# Side-chain swaps in a minibinder against a rhodanese domain-containing protein

The target is a rhodanese domain-containing protein from Alteromonadaceae.

Target sequence: MLICLLLLPVTAAAHNGFTDIAVNELHQNGFNGLIIDVRSATEYAEGHVPGAINIPFDKLDAHLATLGSISQPMLVYCRSGRRAGIALQSLAQLGYTSLSHLDGDMLQWQASQLPVTSSHE

Starting binder sequence: HETPRERLLRQIREAIRLFRIYRDEYPEQLTEENLDYIIDETYDLIDHAKGAGFEREERQLRELLRFFKERDAEVKAQ

All structures and binding outcomes described here come from computation, and none has been measured in an experiment.

(1) Swapping binder glutamine 11 to leucine and leucine 18 to methionine, both in helix 1, leaves the ranking about the same. Gln11 rests against target Ile3 and Leu18 grazes target Leu5, whereas neither replacement keeps a steady contact. The binder shifts, and its Glu41 loses a salt bridge to target Arg82. These contacts appear dispensable here, and the starting design remains the parent sequence.

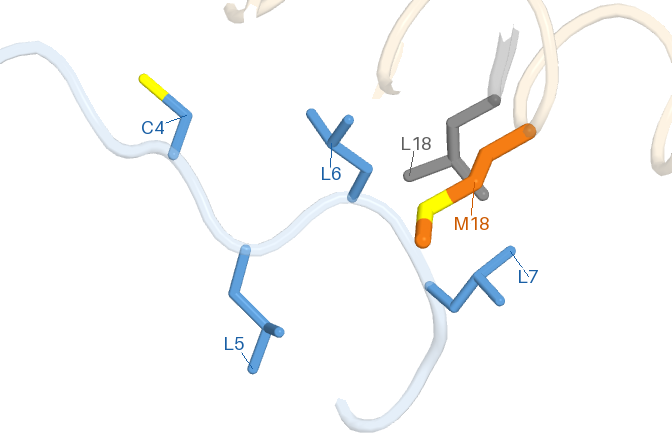
Binder leucine 18 to methionine, with the old side chain in gray, the new one in orange and target Cys4, Leu5, Leu6 and Leu7 in blue. Here and below, any dashes link polar atoms that lie close in one sampled model; the text follows the consensus of the predictions, so the two can differ.

(2) Changing binder tyrosine 22 to methionine has little effect on predicted affinity. The tyrosine ring in helix 1 lies against target Leu7, while methionine finds no lasting partner in the shifted pose. This hydrophobic contact near the target's N-terminus probably contributes little. The swap is not kept.

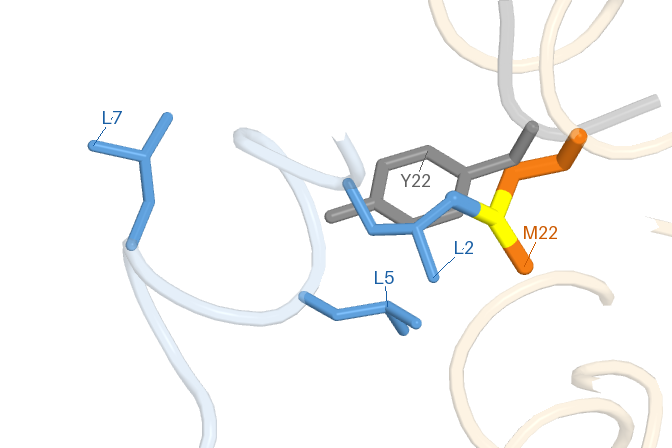
Binder tyrosine 22 to methionine, with target Leu2, Leu5 and Leu7.

(3) A mutant combining leucine 18 to phenylalanine with tyrosine 43 to tryptophan ranks about level with the parent sequence. Binder Phe18 has no stable contact. In helix 2, Trp43 covers target Thr42, Glu43 and Glu46 as tyrosine does, but its hydrogen bond goes to Glu43 instead of Glu46. As the pose adjusts, target Arg82 exchanges binder Glu41 for Asp40 as a salt-bridge partner, and binder Arg62 pairs with target Glu46. Gains and losses may cancel, and neither swap is retained.

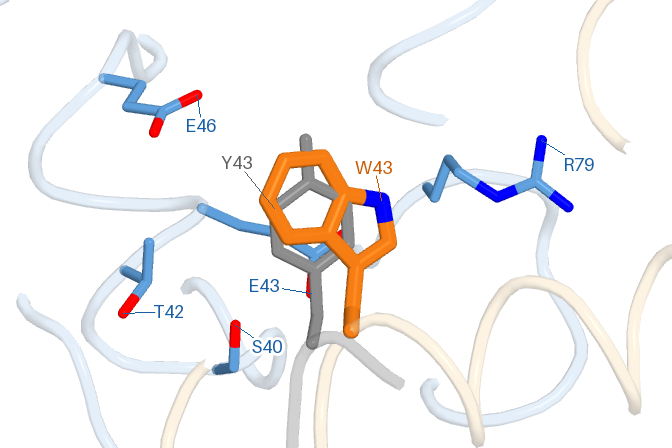
Binder tyrosine 43 to tryptophan, with target Ser40, Thr42, Glu43, Glu46 and Arg79.

(4) With the helix 3 swaps arginine 62 to phenylalanine and aspartate 72 to glutamate, predicted affinity increases. Binder Arg62 only brushes target Thr42, but Phe62 packs against it, joined in the shifted pose by binder Ile46. Binder Glu72 preserves the salt bridge to target Arg79 with a longer side chain, and binder Asp36 now hydrogen-bonds to target Ser80. Nonpolar cover for the threonine methyl group and an easier reach to the arginine could both help, so neither swap can take sole credit. This mutant becomes the parent sequence.

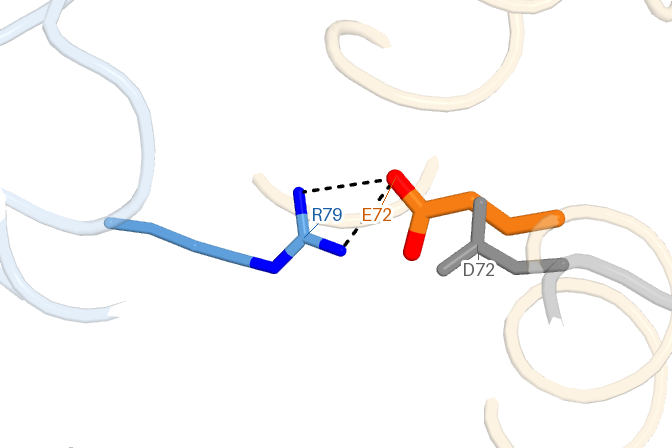
Binder aspartate 72 to glutamate, with target Arg79.

(5) Lengthening binder aspartate 47 to glutamate, in helix 2, gives a mutant that ranks far lower. Asp47 fits against target Ser40 and Ala41 and forms hydrogen bonds to the backbone of Ala41 and Thr42 and to the Thr42 side chain. Glutamate still reaches Ser40 and Thr42 but loses Ala41, and binder Ile46 leaves target Thr42 as the pose moves. Since the charge is conserved, the extra methylene probably misplaces the carboxylate at the start of this target helix. Asp47 stays.

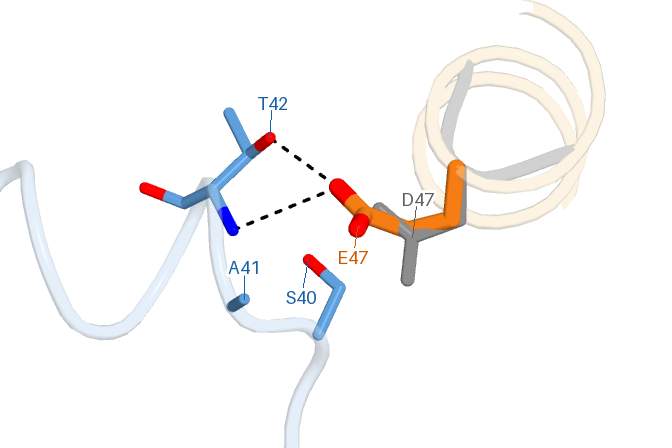
Binder aspartate 47 to glutamate beside target Ser40, Ala41 and Thr42, with the old binder overlaid on the new pose.

(6) Predicted affinity decreases sharply when aspartate 47 to glutamine is paired with glutamate 72 to tyrosine. Binder Gln47 touches target Ala41 without any of the aspartate's hydrogen bonds, and binder Tyr72 lies against target Leu107 instead of pairing with target Arg79. Binder Ile46 and Phe62 also come away from target Thr42. Removing either carboxylate could be costly, though the preceding mutant makes position 47 a likely contributor. Both swaps are discarded.

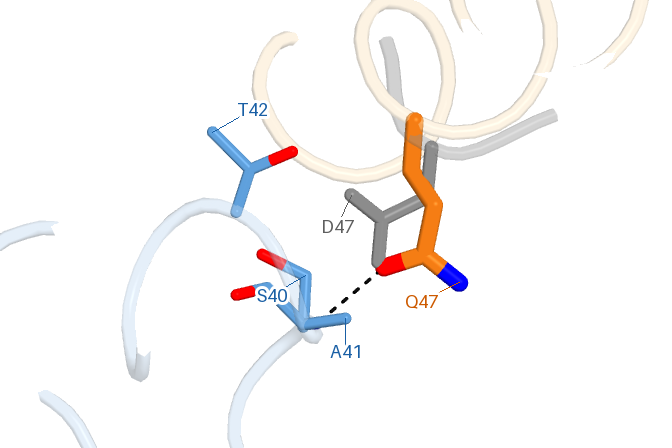
Binder aspartate 47 to glutamine, with target Ser40, Ala41 and Thr42.

(7) The mutant carrying tyrosine 37 to arginine and glutamate 72 to glycine ranks lower. In helix 2, binder Tyr37 rests on target Arg82; its replacement reaches target Val10 but brings a positive charge close to that arginine. Binder Gly72 has no side chain to pair with target Arg79, and the shift breaks the hydrogen bond from binder Asp36 to target Ser80. Repulsion and the missing salt bridge are both plausible causes. The parent sequence stands.

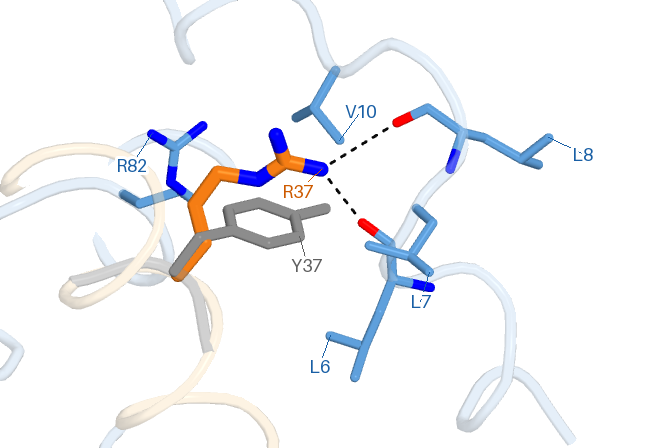
Binder tyrosine 37 to arginine near target Leu7, Val10 and Arg82, with the old binder overlaid on the new pose.

(8) Enlarging binder isoleucine 39 to tryptophan leaves predicted affinity essentially unchanged. Either side chain at this helix 2 position lies against target Arg79, although the mutant's altered pose brings binder Lys76 near the same positive charge. The site seems to accommodate a large ring without profiting from it, and Ile39 is retained.

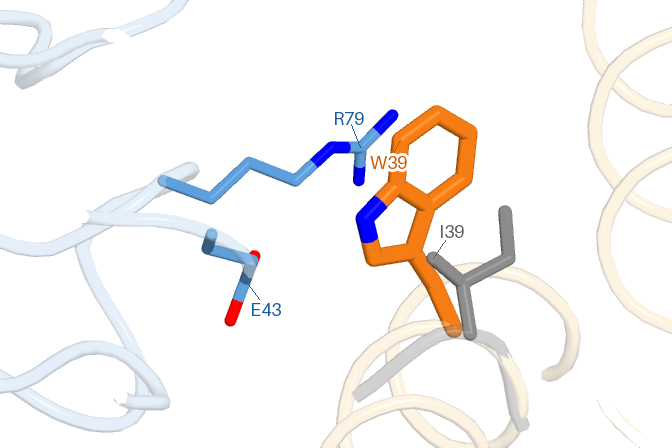
Binder isoleucine 39 to tryptophan near target Glu43 and Arg79, with the old binder overlaid on the new pose.

(9) Together, aspartate 36 to tryptophan and isoleucine 39 to glutamate make the binder rank far lower. In the parent sequence, Asp36 forms a salt bridge with target Arg79 and a hydrogen bond with target Ser80, while binder Ile39 leans on the arginine. The mutant cannot be placed reliably on the target, so its contacts are unknown. A bulky indole may disrupt the polar fit to this loop, but the loss of isoleucine could also matter. Neither swap goes forward.

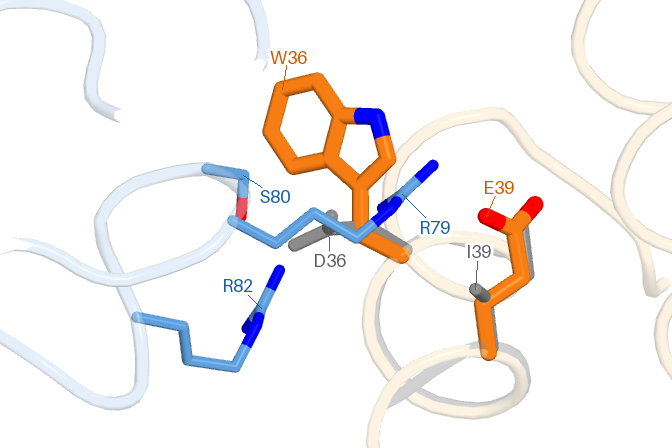
Binder aspartate 36 to tryptophan and isoleucine 39 to glutamate, overlaid on the earlier design's pose beside target Arg79, Ser80 and Arg82.

(10) The ranking holds roughly steady with aspartate 44 to glutamate and phenylalanine 62 to valine. In helix 2, binder Glu44 keeps the salt bridge to target Arg83, remains near the like-charged target Glu43 and adds contact with target Phe57. The smaller binder Val62 no longer reaches target Thr42, nor does binder Ile46. Either the swaps offset each other or this packing around the threonine is not essential. The parent sequence is unchanged.

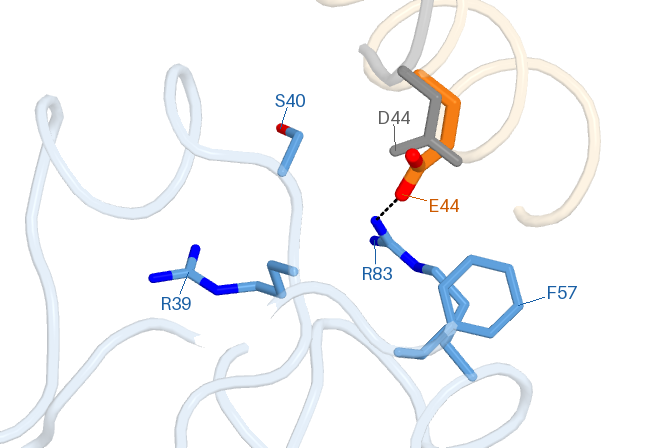
Binder aspartate 44 to glutamate, with target Arg39, Ser40, Phe57 and Arg83.

(11) Swapping binder tyrosine 37 to phenylalanine increases predicted affinity. Both rings lie against target Arg82, and the only new contact, binder Lys76 approaching target Arg79, is between like charges and does not explain the gain. An aromatic face generally suits an arginine, and removing the hydroxyl may spare the cost of partly burying a polar group. Phe37 enters the parent sequence.

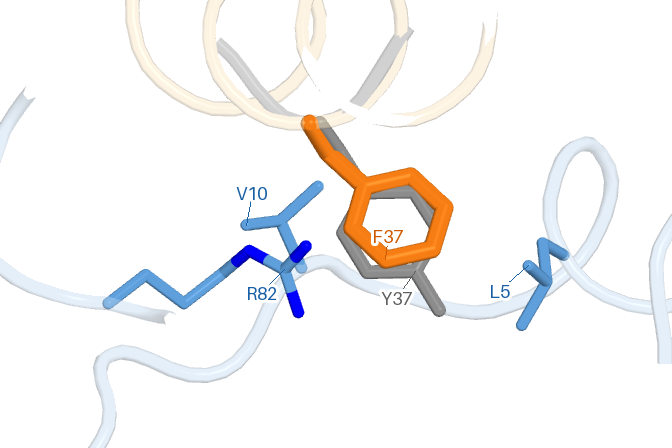
Binder tyrosine 37 to phenylalanine near target Leu5, Val10 and Arg82, with the old binder overlaid on the new pose.

(12) Made alone in this parent sequence, glutamine 11 to leucine ranks lower. Neither side chain holds a steady contact with the target, so direct interactions do not account for the result. The effect may arise through the changed pose, which separates binder Ile46 from target Thr42 and brings binder Asp44 near target Glu43. Gln11 is kept.

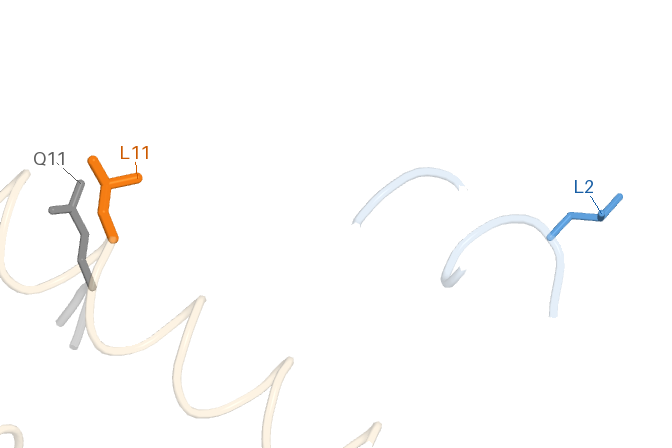
Binder glutamine 11 to leucine, with target Leu2.

(13) Predicted affinity decreases when binder tyrosine 43 to tryptophan is the only swap. The indole again covers target Thr42, Glu43 and Glu46 and moves the hydrogen bond from Glu46 to Glu43, while binder Phe62 loses its contact with target Thr42. In mutant 3, which tolerates this swap, binder Arg62 pairs with target Glu46. Phe62 cannot offer that compensation, which may explain the difference. Tyr43 remains.

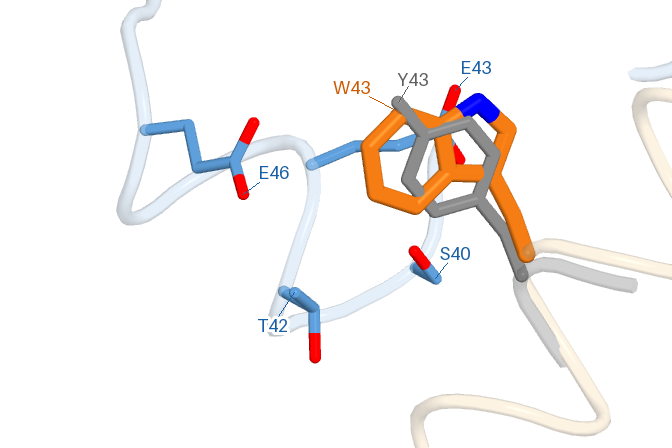
Binder tyrosine 43 to tryptophan, with target Ser40, Thr42, Glu43 and Glu46.

(14) Changing binder tyrosine 43 to arginine produces a large decrease in predicted affinity. No dependable pose emerges, so new contacts cannot be assigned. Although target Glu43 and Glu46 might seem to invite a positive charge, a flexible arginine apparently cannot replace the flat ring and its hydrogen-bonding hydroxyl. The swap is dropped.

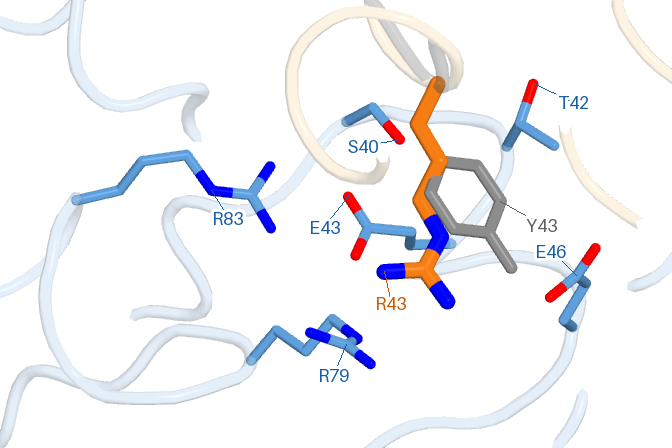
Binder tyrosine 43 to arginine, overlaid on the earlier design's pose among target Thr42, Glu43, Glu46, Arg79 and Arg83.

(15) The combination of leucine 18 to isoleucine and phenylalanine 37 to isoleucine ranks lower. Binder position 18 has no lasting target contact in either form. Binder Ile37 still meets target Arg82 and adds target Leu6, while binder Glu41 trades its salt bridge with Arg82 for contact with that leucine. A branched aliphatic group probably suits the arginine less well than a ring, although an effect of Ile18 within the binder cannot be excluded. Neither swap is adopted.

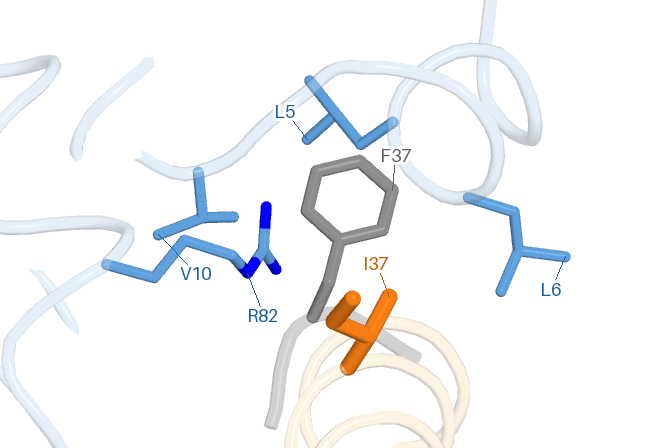
Binder phenylalanine 37 to isoleucine, with target Leu5, Leu6, Val10 and Arg82.

(16) With asparagine 34 to leucine and aspartate 47 to isoleucine, both in helix 2, the mutant ranks far lower. Its placement on the target is too uncertain to interpret. Binder Asn34 has no steady contact to lose, whereas an isoleucine side chain cannot reproduce the hydrogen bonds from binder Asp47 to target Ala41 and Thr42. Position 47 is thus the likelier cause, in line with mutants 5 and 6. The parent sequence is retained.

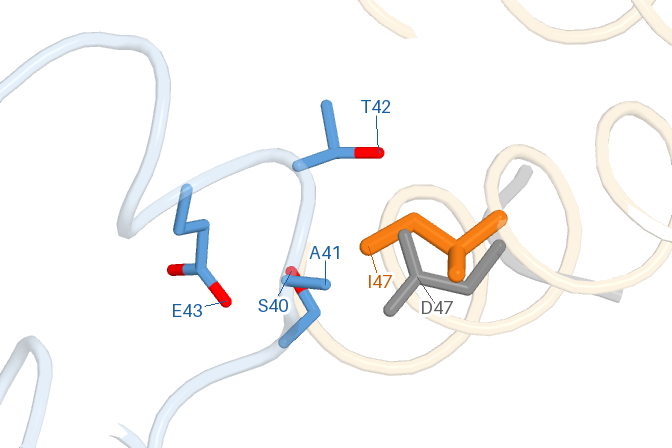
Binder aspartate 47 to isoleucine, overlaid on the earlier design's pose beside target Ser40, Ala41, Thr42 and Glu43.

(17) When asparagine 34 to glutamine accompanies aspartate 44 to glycine, predicted affinity increases. The pose shifts, and binder Gln34 just reaches target Leu7, where asparagine makes no steady contact. In the parent sequence, binder Asp44 sits near target Asp58, and glycine removes this meeting of negative charges without adding a contact. Relief of repulsion is a plausible reason, but the swaps are not tested separately. Both join the parent sequence.

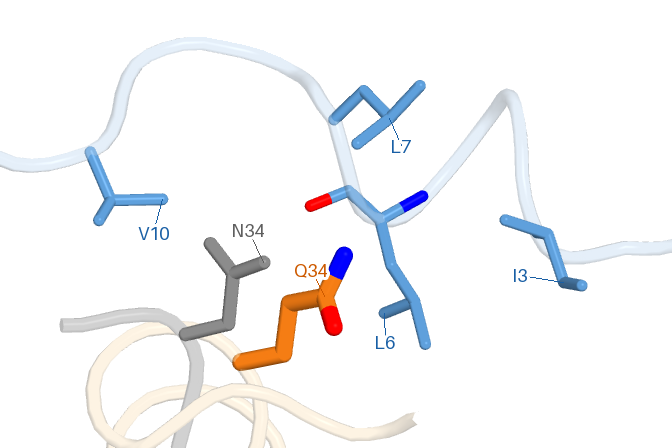
Binder asparagine 34 to glutamine, with target Ile3, Leu6, Leu7 and Val10.

(18) Swapping glutamine 29 to glutamate in helix 1 and lysine 76 to methionine in helix 3 makes no appreciable difference to the ranking. Binder position 29 has no stable target partner before or after, and Met76 gives up only the lysine's glancing contact with target Leu107. Both positions appear peripheral, and neither swap is kept.

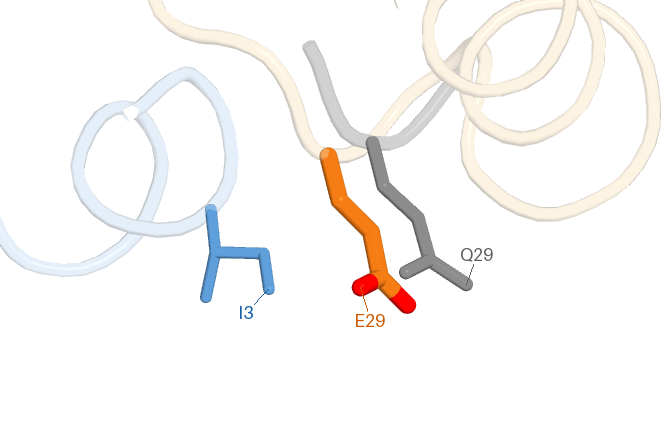
Binder glutamine 29 to glutamate, with target Ile3.

The best design overall is mutant 17, which ranks far higher than the starting binder and has a confidently predicted interface. It carries asparagine 34 to glutamine, tyrosine 37 to phenylalanine, aspartate 44 to glycine, arginine 62 to phenylalanine and aspartate 72 to glutamate.

Final binder sequence: HETPRERLLRQIREAIRLFRIYRDEYPEQLTEEQLDFIIDETYGLIDHAKGAGFEREERQLFELLRFFKEREAEVKAQ

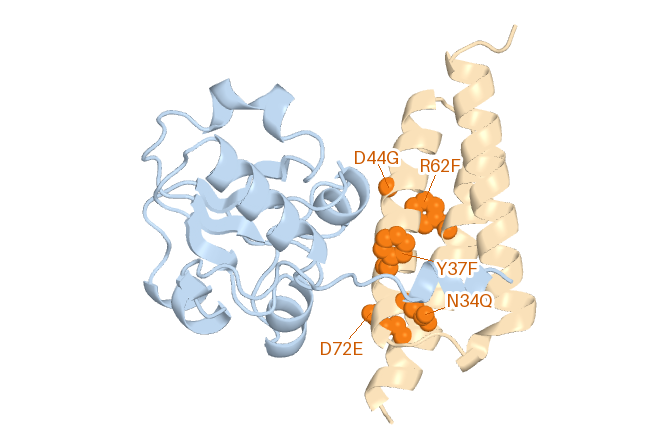
The whole final complex, with the target in pale blue, the binder in pale orange and the side chains that differ from the start as orange spheres.

Against this target, the predictions favor an interface carried by binder helix 2. The clearest preference is for aspartate at position 47, where a short carboxylate meets the backbone of target Ala41 and Thr42. Tyrosine is favored at binder position 43, covering target Thr42 and Glu43 while hydrogen-bonding to target Glu46, and phenylalanine at binder position 37, against target Arg82.

Around these, the favored design meets the target's arginines with acids: binder Asp36 and Glu72 pair with Arg79, binder Asp40 with Arg82 and Arg83, and binder Glu41 with Arg82. Binder position 39 accepts isoleucine or tryptophan against target Arg79. Binder Ile46 and Phe62 add nonpolar cover for target Thr42, though its separate value is uncertain, as is that of removing the acid at binder position 44.

The predictions argue against lengthening or neutralizing binder Asp47 and against replacing Tyr43 with arginine or, in the later parent sequence, tryptophan. On the weaker evidence of paired swaps, they also disfavor a positive or aliphatic residue at binder position 37, removal of the acid at 72, and a bulky residue at 36 together with an acid at 39. None of the helix 1 swaps appears in a higher-ranking mutant, and even one without steady target contact can decrease predicted affinity.